# Mutating an antibody Fv against a DUF1508 protein

The target is a DUF1508 domain-containing protein from Lactobacillaceae.

Target sequence: MKNAYVVKLGNLYVFEVINPYYRMTSIAREACYLDYNKAKETAESIGGKVYKVVLEEVKNEGKICLR

Starting binder, with heavy (HC) and light (LC) chains each numbered sequentially: VH: EVQLQQSGAELVKPGASVKLSCTASGFSLEYAFVHWVKQRPEQGLEWIGRIIMAANIVKYDPKFQGKATITADTSSNSAYLQLSSLTSEDTAVYYCSRPDFETLRDYWGQGTLVTVSA VL: DIQMTQSPSSLSASLGGKVTITCKASQDISKYLAWYQHKPGKGPRLLIHYASTLAPGIPSRFSGSGSGRDYSFSISNLEPEDIATYYCLQNRYLHTFGGGTKLEIK

Computed backbone of the complex, before any changes:
């Protein structure tokens, strides 16, 4: 997955990037997904950190939704 | 009428500290980066550091570690630069700036002259 | 630690002419380079970001180019209001200004 990365600065996420401008958000679901090279560049530019977003299978043993 | 208004000129003695302010009107600094820049005659511009106010996270150029302290107050829409242990090399104009994603422009304060004199 | 070497430190040029200023980074900055105009008594003004993109409202007689470590900035059709000091700024690894270029009209 090419765009599997987000950039954080503390508890904030990078929401939009138009270099040198960054829009930041506290809301994780608003984080923009970047390829690794772009995420690394962004994090280095603002002094943040790169996080990989992975999908994990949710096992059906918990019976989350029944109607 | 978006602007950054900086505090007035300072005349201070060597060894003292000074705290400069930068207050925004017409826009919020809360989720913005606010940068501080030093300008000495003949030395050009030097980046001091920046704060992201909502997270209260600061980064400094290594040359200003221990010299500069950047803080902010979201309730007053203001950022601050404190300079400690002043020497003649700290005599400069200090600017604050705020990159703005909405307009794709930088906004800069008018600058604050700090003069360190015995 | 990124060092920015800006050349020349000063320029003298005629109205209507063209000047070119260069900046060299100590390492690859991947076009994370801006150009600023600074006049006495005012804050700096962003002209170009990302090596070659004009900021809103900046005339096309300003231009930038480059990649890697090597970047250029040009002003064509020089006007009296272009008298200023010009700075490059790298923003790949936080921020570092170049040493500046003072432009005078002869």
């Amino acid at each position: 997955m090419k765009n599997a990365y987000v950039v954080k600065l503390g508890n904030l996420y990078v929401f939009e990037v138009i270099n040198p401008y960054y829009r930041m958000t506290s809301i994780a679901r608003e984080a923009c997904y970047l390829d690794y090279n772009k995420a690394k560049e962004t994090a280095e530019s603002i002094g943040g950190k790169v996080y990989k977003v992975v999908l994990e299978e949710v096992k059906n043993e918990g019976k989350i939704c029944l109607r | 009428e978006v602007q950054l208004q900086q505090s007035g000129a300072e005349l201070v003695k060597p060894g003292a500290s000074v705290k400069l302010s930068c207050t925004a009107s017409g826009f919020s600094l809360e989720y913005a980066f606010v940068h501080w820049v030093k300008q000495r005659p003949e030395q050009g511009l030097e980046w001091i550091g920046r704060i992201i106010m909502a997270a209260n996270i600061v980064k400094y150029d290594p040359k200003f570690q221990g010299k500069a302290t950047i803080t902010a107050d979201t309730s007053s829409n203001s950022a601050y630069l404190q300079l400690s242990s002043l020497t003649s090399e700290d005599t400069a104009v200090y600017y604050c700036s705020r990159p703005d994603f909405e307009t794709l422009r930088d906004y800069w304060g008018q600058g604050t002259l700090v003069t360190v004199s015995a | 630690d990124i060092q920015m070497t800006q050349s020349p430190s000063s320029l003298s040029a005629s109205l209507g002419g063209k000047v070119t200023i260069t900046c060299k980074a100590s390492q690859d900055i991947s076009k994370y380079l801006a150009w600023y105009q600074h006049k006495p008594g005012k804050g700096p003004r962003l002209l170009i970001h990302y090596a070659s993109t004009l900021a809103p409202g900046i005339p096309s007689r300003f231009s930038g180019s480059g990649s890697g470590r090597d970047y250029s900035f040009s002003i064509s059709n020089l006007e009296p209001e272009d008298i200023a000091t010009y700075y490059c700024l790298q923003n790949r690894y936080l921020h570092t200004f170049g040493g500046g270029t003072k432009l005078e009209i002869k």

All structures and mutation effects here are computed predictions, not measurements.

## Histidine in place of LC Tyr93

This CDR-L3 tyrosine rests against target Glu44. What does a smaller ring do?

Result: Predicted binding is essentially unchanged, and the starting design remains the current lead. Histidine also meets Glu44, so either ring seems adequate.

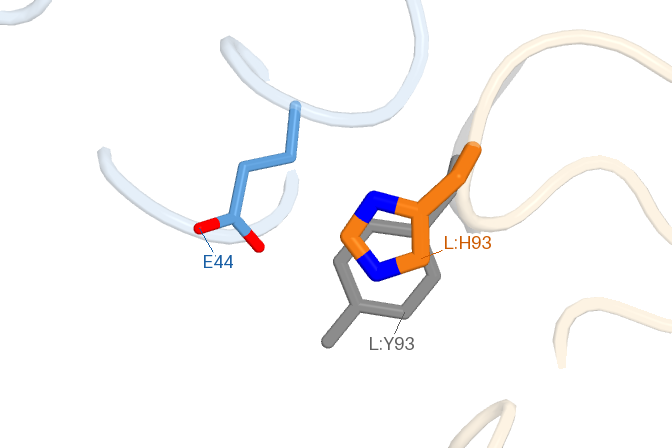
Histidine (orange) in place of LC Tyr93 (gray), with target Glu44 (blue). Here and below, any dashes link polar atoms that lie close in one sampled model; the text follows the consensus of the predictions, so the two can differ.

## Threonine in place of LC Arg92

In CDR-L3, Arg92 forms a salt bridge with target Glu44, touches Glu41 and shares a backbone hydrogen bond with Ser45, but sits near positive Lys40. How does a short, neutral residue fare?

Result: Predicted affinity is far lower. The binder cannot be placed reliably; losing the salt bridge is a plausible cause.

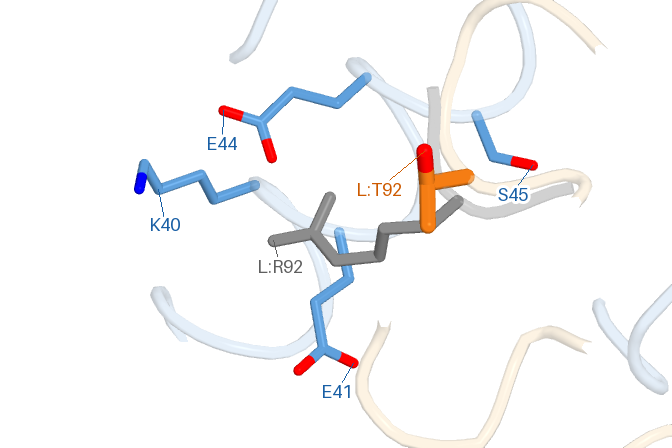
Threonine in place of LC Arg92, overlaid on the earlier pose, with target Lys40, Glu41, Glu44 and Ser45.

## Tryptophan in place of LC Tyr32

This CDR-L1 tyrosine contacts target Asn19 and Ser45 and hydrogen-bonds to Glu41. Does a larger ring matter?

Result: The mutation is predicted to be harmless but is not kept. Tryptophan preserves those interactions and reaches target Tyr22, without evident benefit.

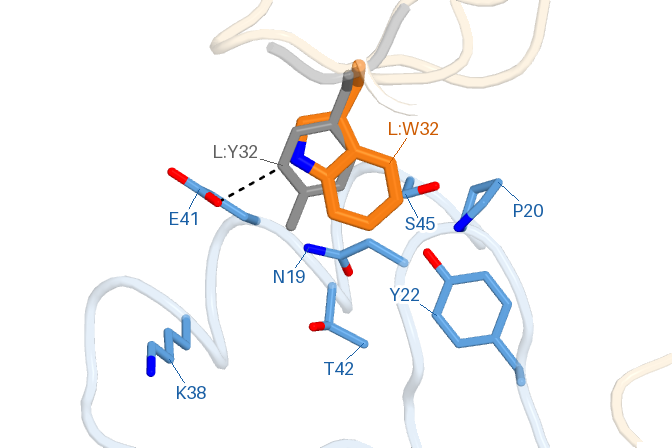
Tryptophan in place of LC Tyr32, with target Asn19, Tyr22, Glu41 and Ser45.

## Glycine in place of LC Arg92

Arg92 lies against target Glu41 and Glu44. What happens without a side chain?

Result: The mutant scores below the current lead. Its binding geometry is uncertain, but glycine cannot pair with these acids and may loosen the loop.

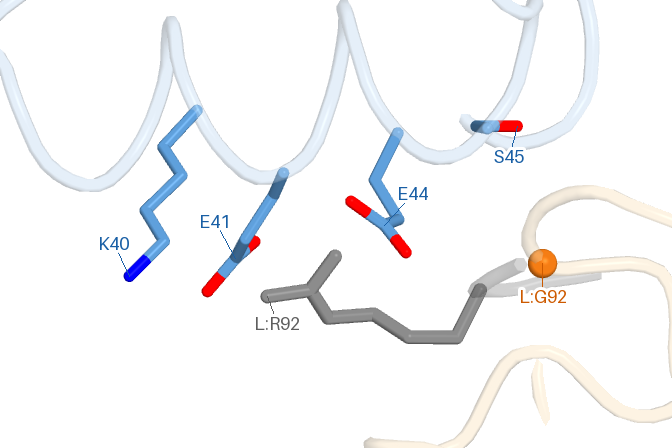
Glycine in place of LC Arg92, with target Glu41, Glu44 and Ser45.

## Serine in place of LC Arg92

How does a small hydroxyl compare with the arginine that pairs with target Glu44?

Result: Predicted binding is greatly reduced, again without a dependable pose. All three replacements remove length and positive charge, suggesting that one or both matter. Arg92 stays.

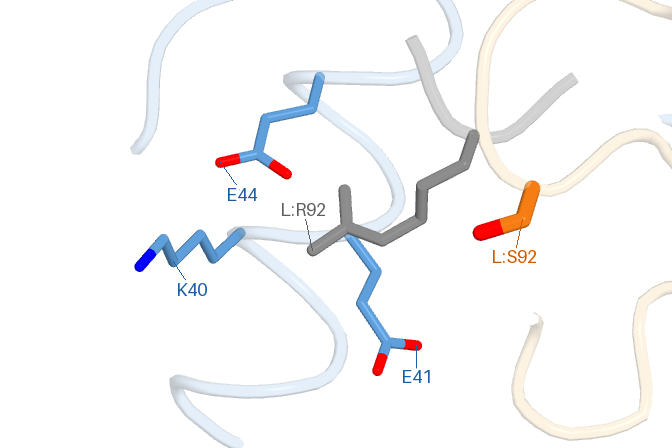
Serine in place of LC Arg92, with target Lys40, Glu41 and Glu44.

## Valine in place of HC Ile52

In CDR-H2, Ile52 nestles against target Leu9 and Leu12. What does trimming one carbon do?

Result: Predicted affinity is higher, and this becomes the current lead. Valine keeps only the Leu9 contact, while HC Ile57 reaches target Gly10, HC Phe101 reaches Val17, and LC Arg92 hydrogen-bonds to the Glu41 backbone. Less bulk may let the interface settle.

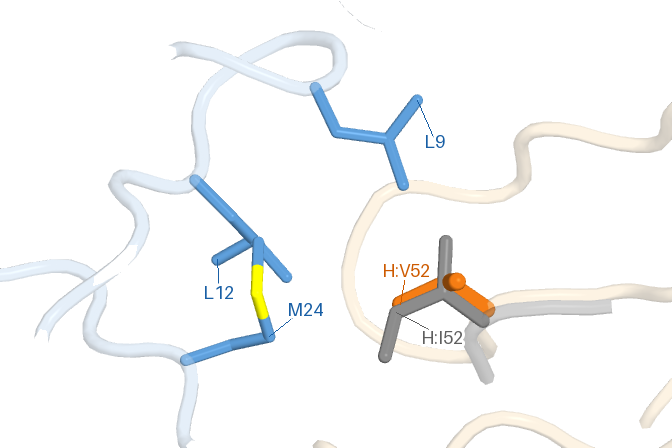
Valine in place of HC Ile52, with target Leu9, Leu12 and Met24.

## Arginine in place of HC Tyr31

This CDR-H1 ring leans on target Leu12. How does a flexible, charged residue compare?

Result: The mutant is expected to be a weaker binder. Arginine only grazes target Met24, Thr25 and Ser26, and neighboring contacts disappear, including HC Phe33 with target Tyr22. The ring probably suits this partly hydrophobic surface better.

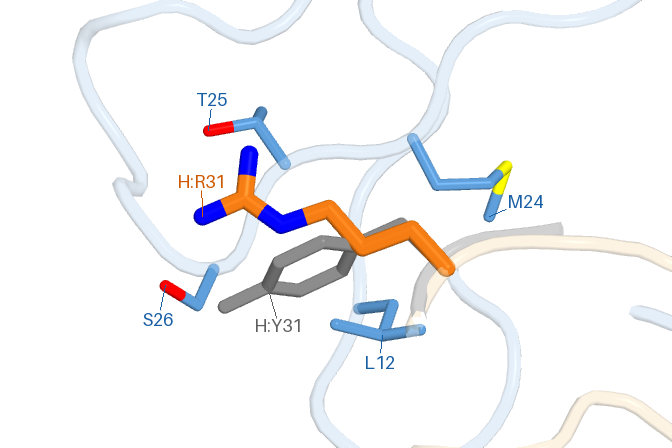
Arginine in place of HC Tyr31, with target Leu12, Met24, Thr25 and Ser26.

## Arginine in place of LC Leu94

Leu94, in CDR-L3, shares a backbone hydrogen bond with target Ser45. What does positive charge do here?

Result: Predicted binding is reduced. Arginine merely brushes target Glu44, and the backbone bond is lost, perhaps because the loop shifts. A nearby acid does not guarantee a salt bridge.

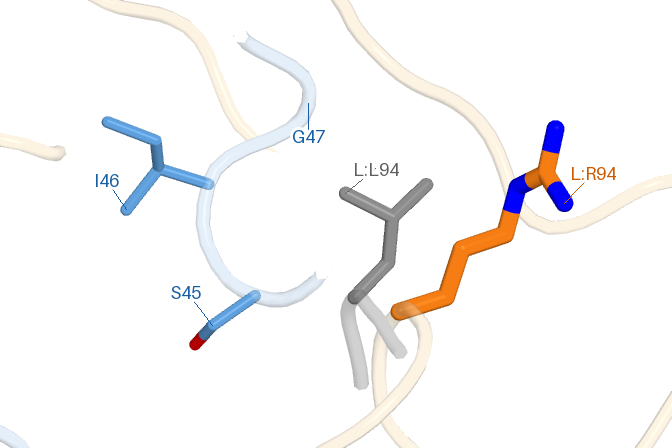
Arginine in place of LC Leu94, with target Ser45, Ile46 and Gly47.

## Serine in place of HC Ala55

This CDR-H2 alanine touches target Leu12. What follows from adding a hydroxyl?

Result: The mutant scores far below the current lead, with no trustworthy placement on the target. A larger, polar group may fit poorly beside leucine.

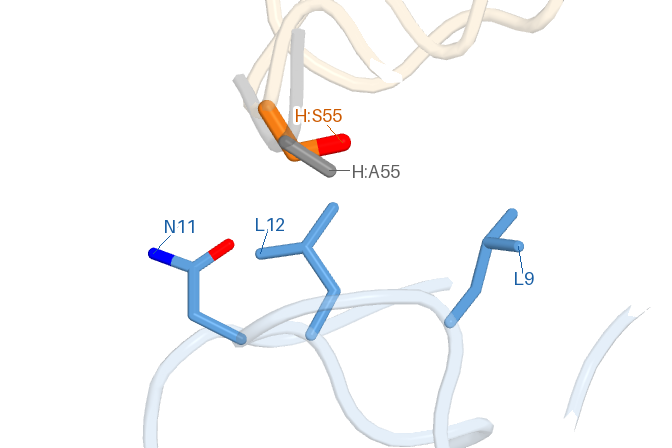
Serine in place of HC Ala55, overlaid on the earlier pose, with target Leu9, Asn11 and Leu12.

## Glycine in place of HC Ala55

What if the same alanine, beside target Leu12, loses its methyl group?

Result: Predicted binding is improved, and Gly55 joins Val52 in the current lead. Glycine hardly meets Leu12, but HC Tyr31 gains target Met24 and Thr25, and HC Arg50 gains Leu9 as Val52 leaves it. Together with the serine outcome, this suggests a tight spot favoring minimal bulk.

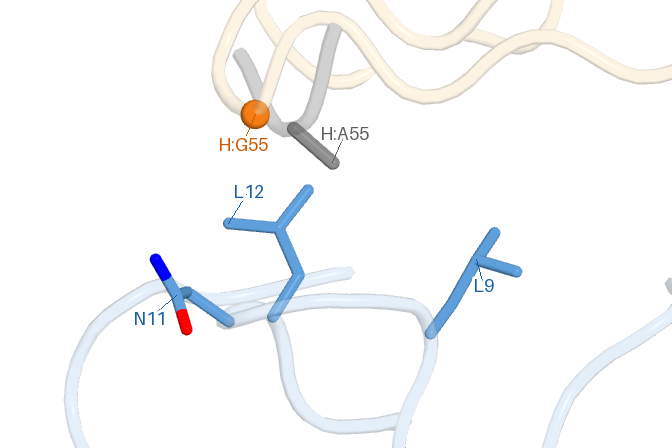
Glycine in place of HC Ala55, with target Leu9, Asn11 and Leu12.

## Methionine in place of HC Pro99

Pro99, in CDR-H3, sits against target Tyr21. How does a longer side chain fare?

Result: The mutation is predicted to be harmful. Methionine contacts both Pro20 and Tyr21 on the target, but HC Tyr31 loses Thr25 and LC Arg92 loses its backbone bond to Ser45. Proline's rigidity may help align the interface.

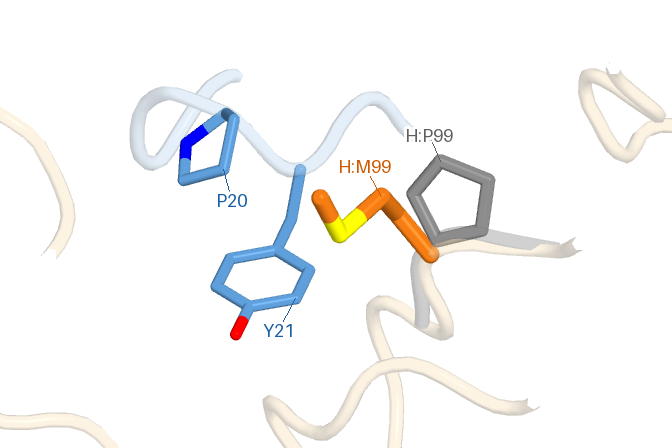
Methionine in place of HC Pro99, with target Pro20 and Tyr21.

## Glutamine in place of HC Glu102

This CDR-H3 glutamate forms a salt bridge with target Arg23. Can a similarly sized amide serve?

Result: Predicted affinity is lower. Glutamine makes no consistent target contact, which points to the negative charge as the useful feature.

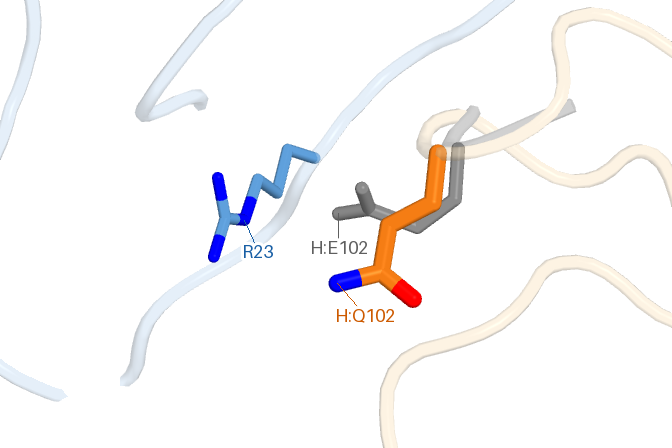
Glutamine in place of HC Glu102, with target Arg23.

## Lysine in place of HC Tyr31

Tyr31 now covers target Leu12, Met24 and Thr25 and can hydrogen-bond to Ser26. What does lysine do?

Result: A much weaker binder is expected. Lysine just skims Met24 and Ser26, while HC Val52 and Ile57 lose target Leu12. Like arginine, it seems unable to replace the ring's broad packing surface.

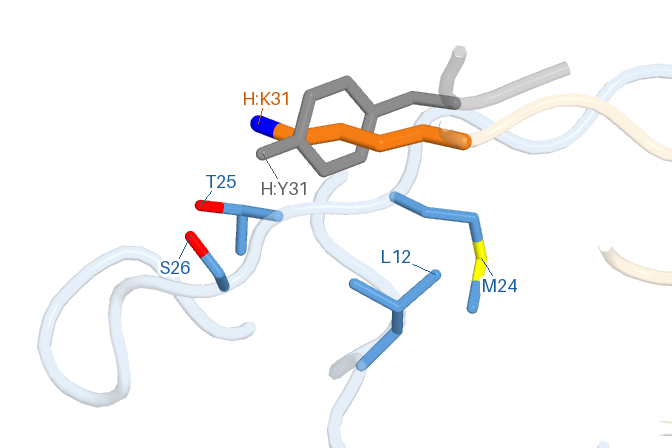
Lysine in place of HC Tyr31, with target Leu12, Met24, Thr25 and Ser26.

## Serine in place of LC Tyr50

This CDR-L2 ring lies against target Asn19. How does a small polar residue compare?

Result: The mutation is predicted to be helpful and enters the current lead. Ser50 and LC Asn91 both gain hydrogen bonds to Asn19, whose amide apparently prefers polar partners to a bulky ring.

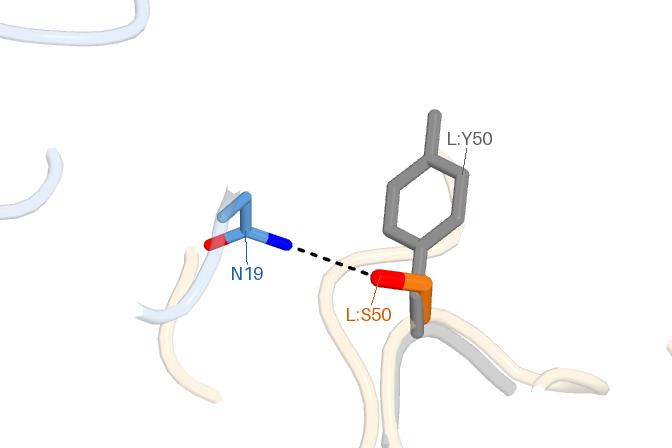
Serine in place of LC Tyr50, with target Asn19.

## Valine in place of HC Ile57

In CDR-H2, Ile57 spans target Leu9, Gly10 and Leu12. Does shortening it matter?

Result: The mutant scores about level with the current lead, so Ile57 stays. Valine retains only Leu9, suggesting that the other contacts add little or are compensated elsewhere.

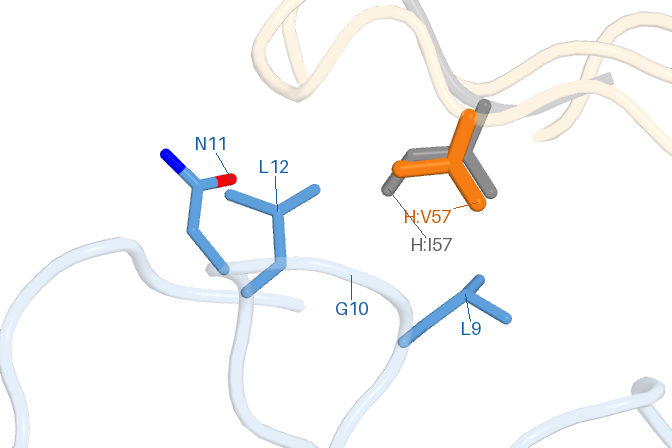
Valine in place of HC Ile57, with target Leu9, Gly10 and Leu12.

## Arginine in place of HC Phe101

This CDR-H3 ring lies among target Glu16, Val17, Ile18, Tyr21, Tyr22 and Arg23. How does a cation fare there?

Result: Predicted binding is reduced. Arginine forms a salt bridge with Glu16 but loses Val17 and Tyr22. The charge pair probably cannot repay the lost aromatic packing.

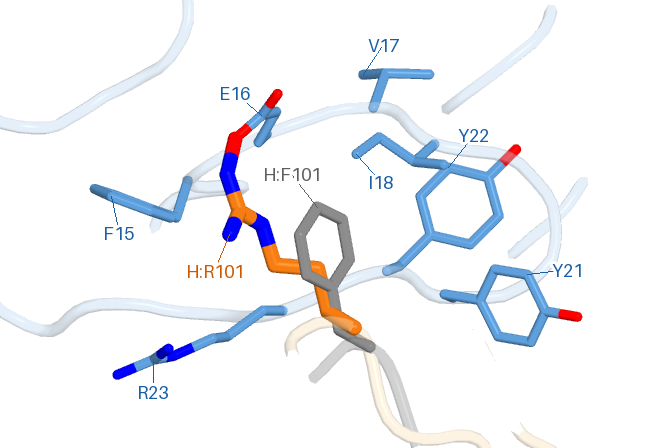
Arginine in place of HC Phe101, with target Glu16, Val17, Tyr22 and Arg23.

## Glutamine in place of LC Asn91

Asn91, in CDR-L3, hydrogen-bonds to target Asn19 and, through its backbone, to Ser45. What does a longer amide do?

Result: Predicted affinity is about the same, and Asn91 stays. Glutamine contacts target Pro20 instead, and LC Ser50 loses its bond to Asn19. A new bond from LC Tyr32 to Asn19 may compensate.

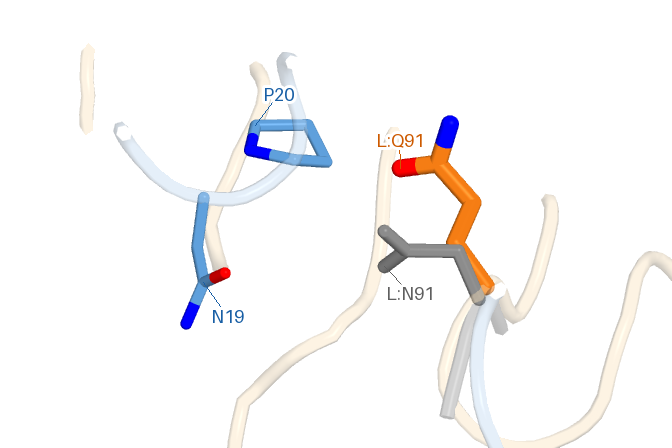
Glutamine in place of LC Asn91, with target Asn19 and Pro20.

## The final design and what the target wants

The best design carries HC Val52, HC Gly55 and LC Ser50, and its predicted affinity is far higher than the starting design's.

Final sequence: VH: EVQLQQSGAELVKPGASVKLSCTASGFSLEYAFVHWVKQRPEQGLEWIGRIVMAGNIVKYDPKFQGKATITADTSSNSAYLQLSSLTSEDTAVYYCSRPDFETLRDYWGQGTLVTVSA VL: DIQMTQSPSSLSASLGGKVTITCKASQDISKYLAWYQHKPGKGPRLLIHSASTLAPGIPSRFSGSGSGRDYSFSISNLEPEDIATYYCLQNRYLHTFGGGTKLEIK

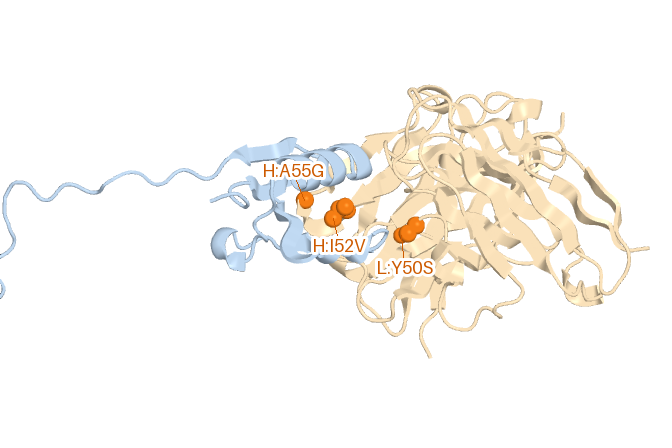
The final complex, with the target pale blue, the binder pale orange and the changed side chains as orange spheres.

The predictions favor aromatic and hydrophobic packing from the heavy chain: Tyr31 on target Leu12 and Met24, Phe101 among Val17, Ile18 and Tyr22, and rigid Pro99 against Tyr21. HC Phe33 also packs broadly, though it is untested. Near target Leu9 and Leu12, they favor compact HC residues: valine at 52, glycine at 55, and isoleucine or valine at 57.

The favored polar partners are acidic HC Glu102 for target Arg23, basic LC Arg92 for Glu44, and small LC Ser50 for Asn19. LC positions 32, 91 and 93 tolerate the similar residues tried.

The predictions argue against removing either salt bridge, putting serine at HC 55 or methionine at HC 99, and introducing positive side chains at HC 31, HC 101 or LC 94.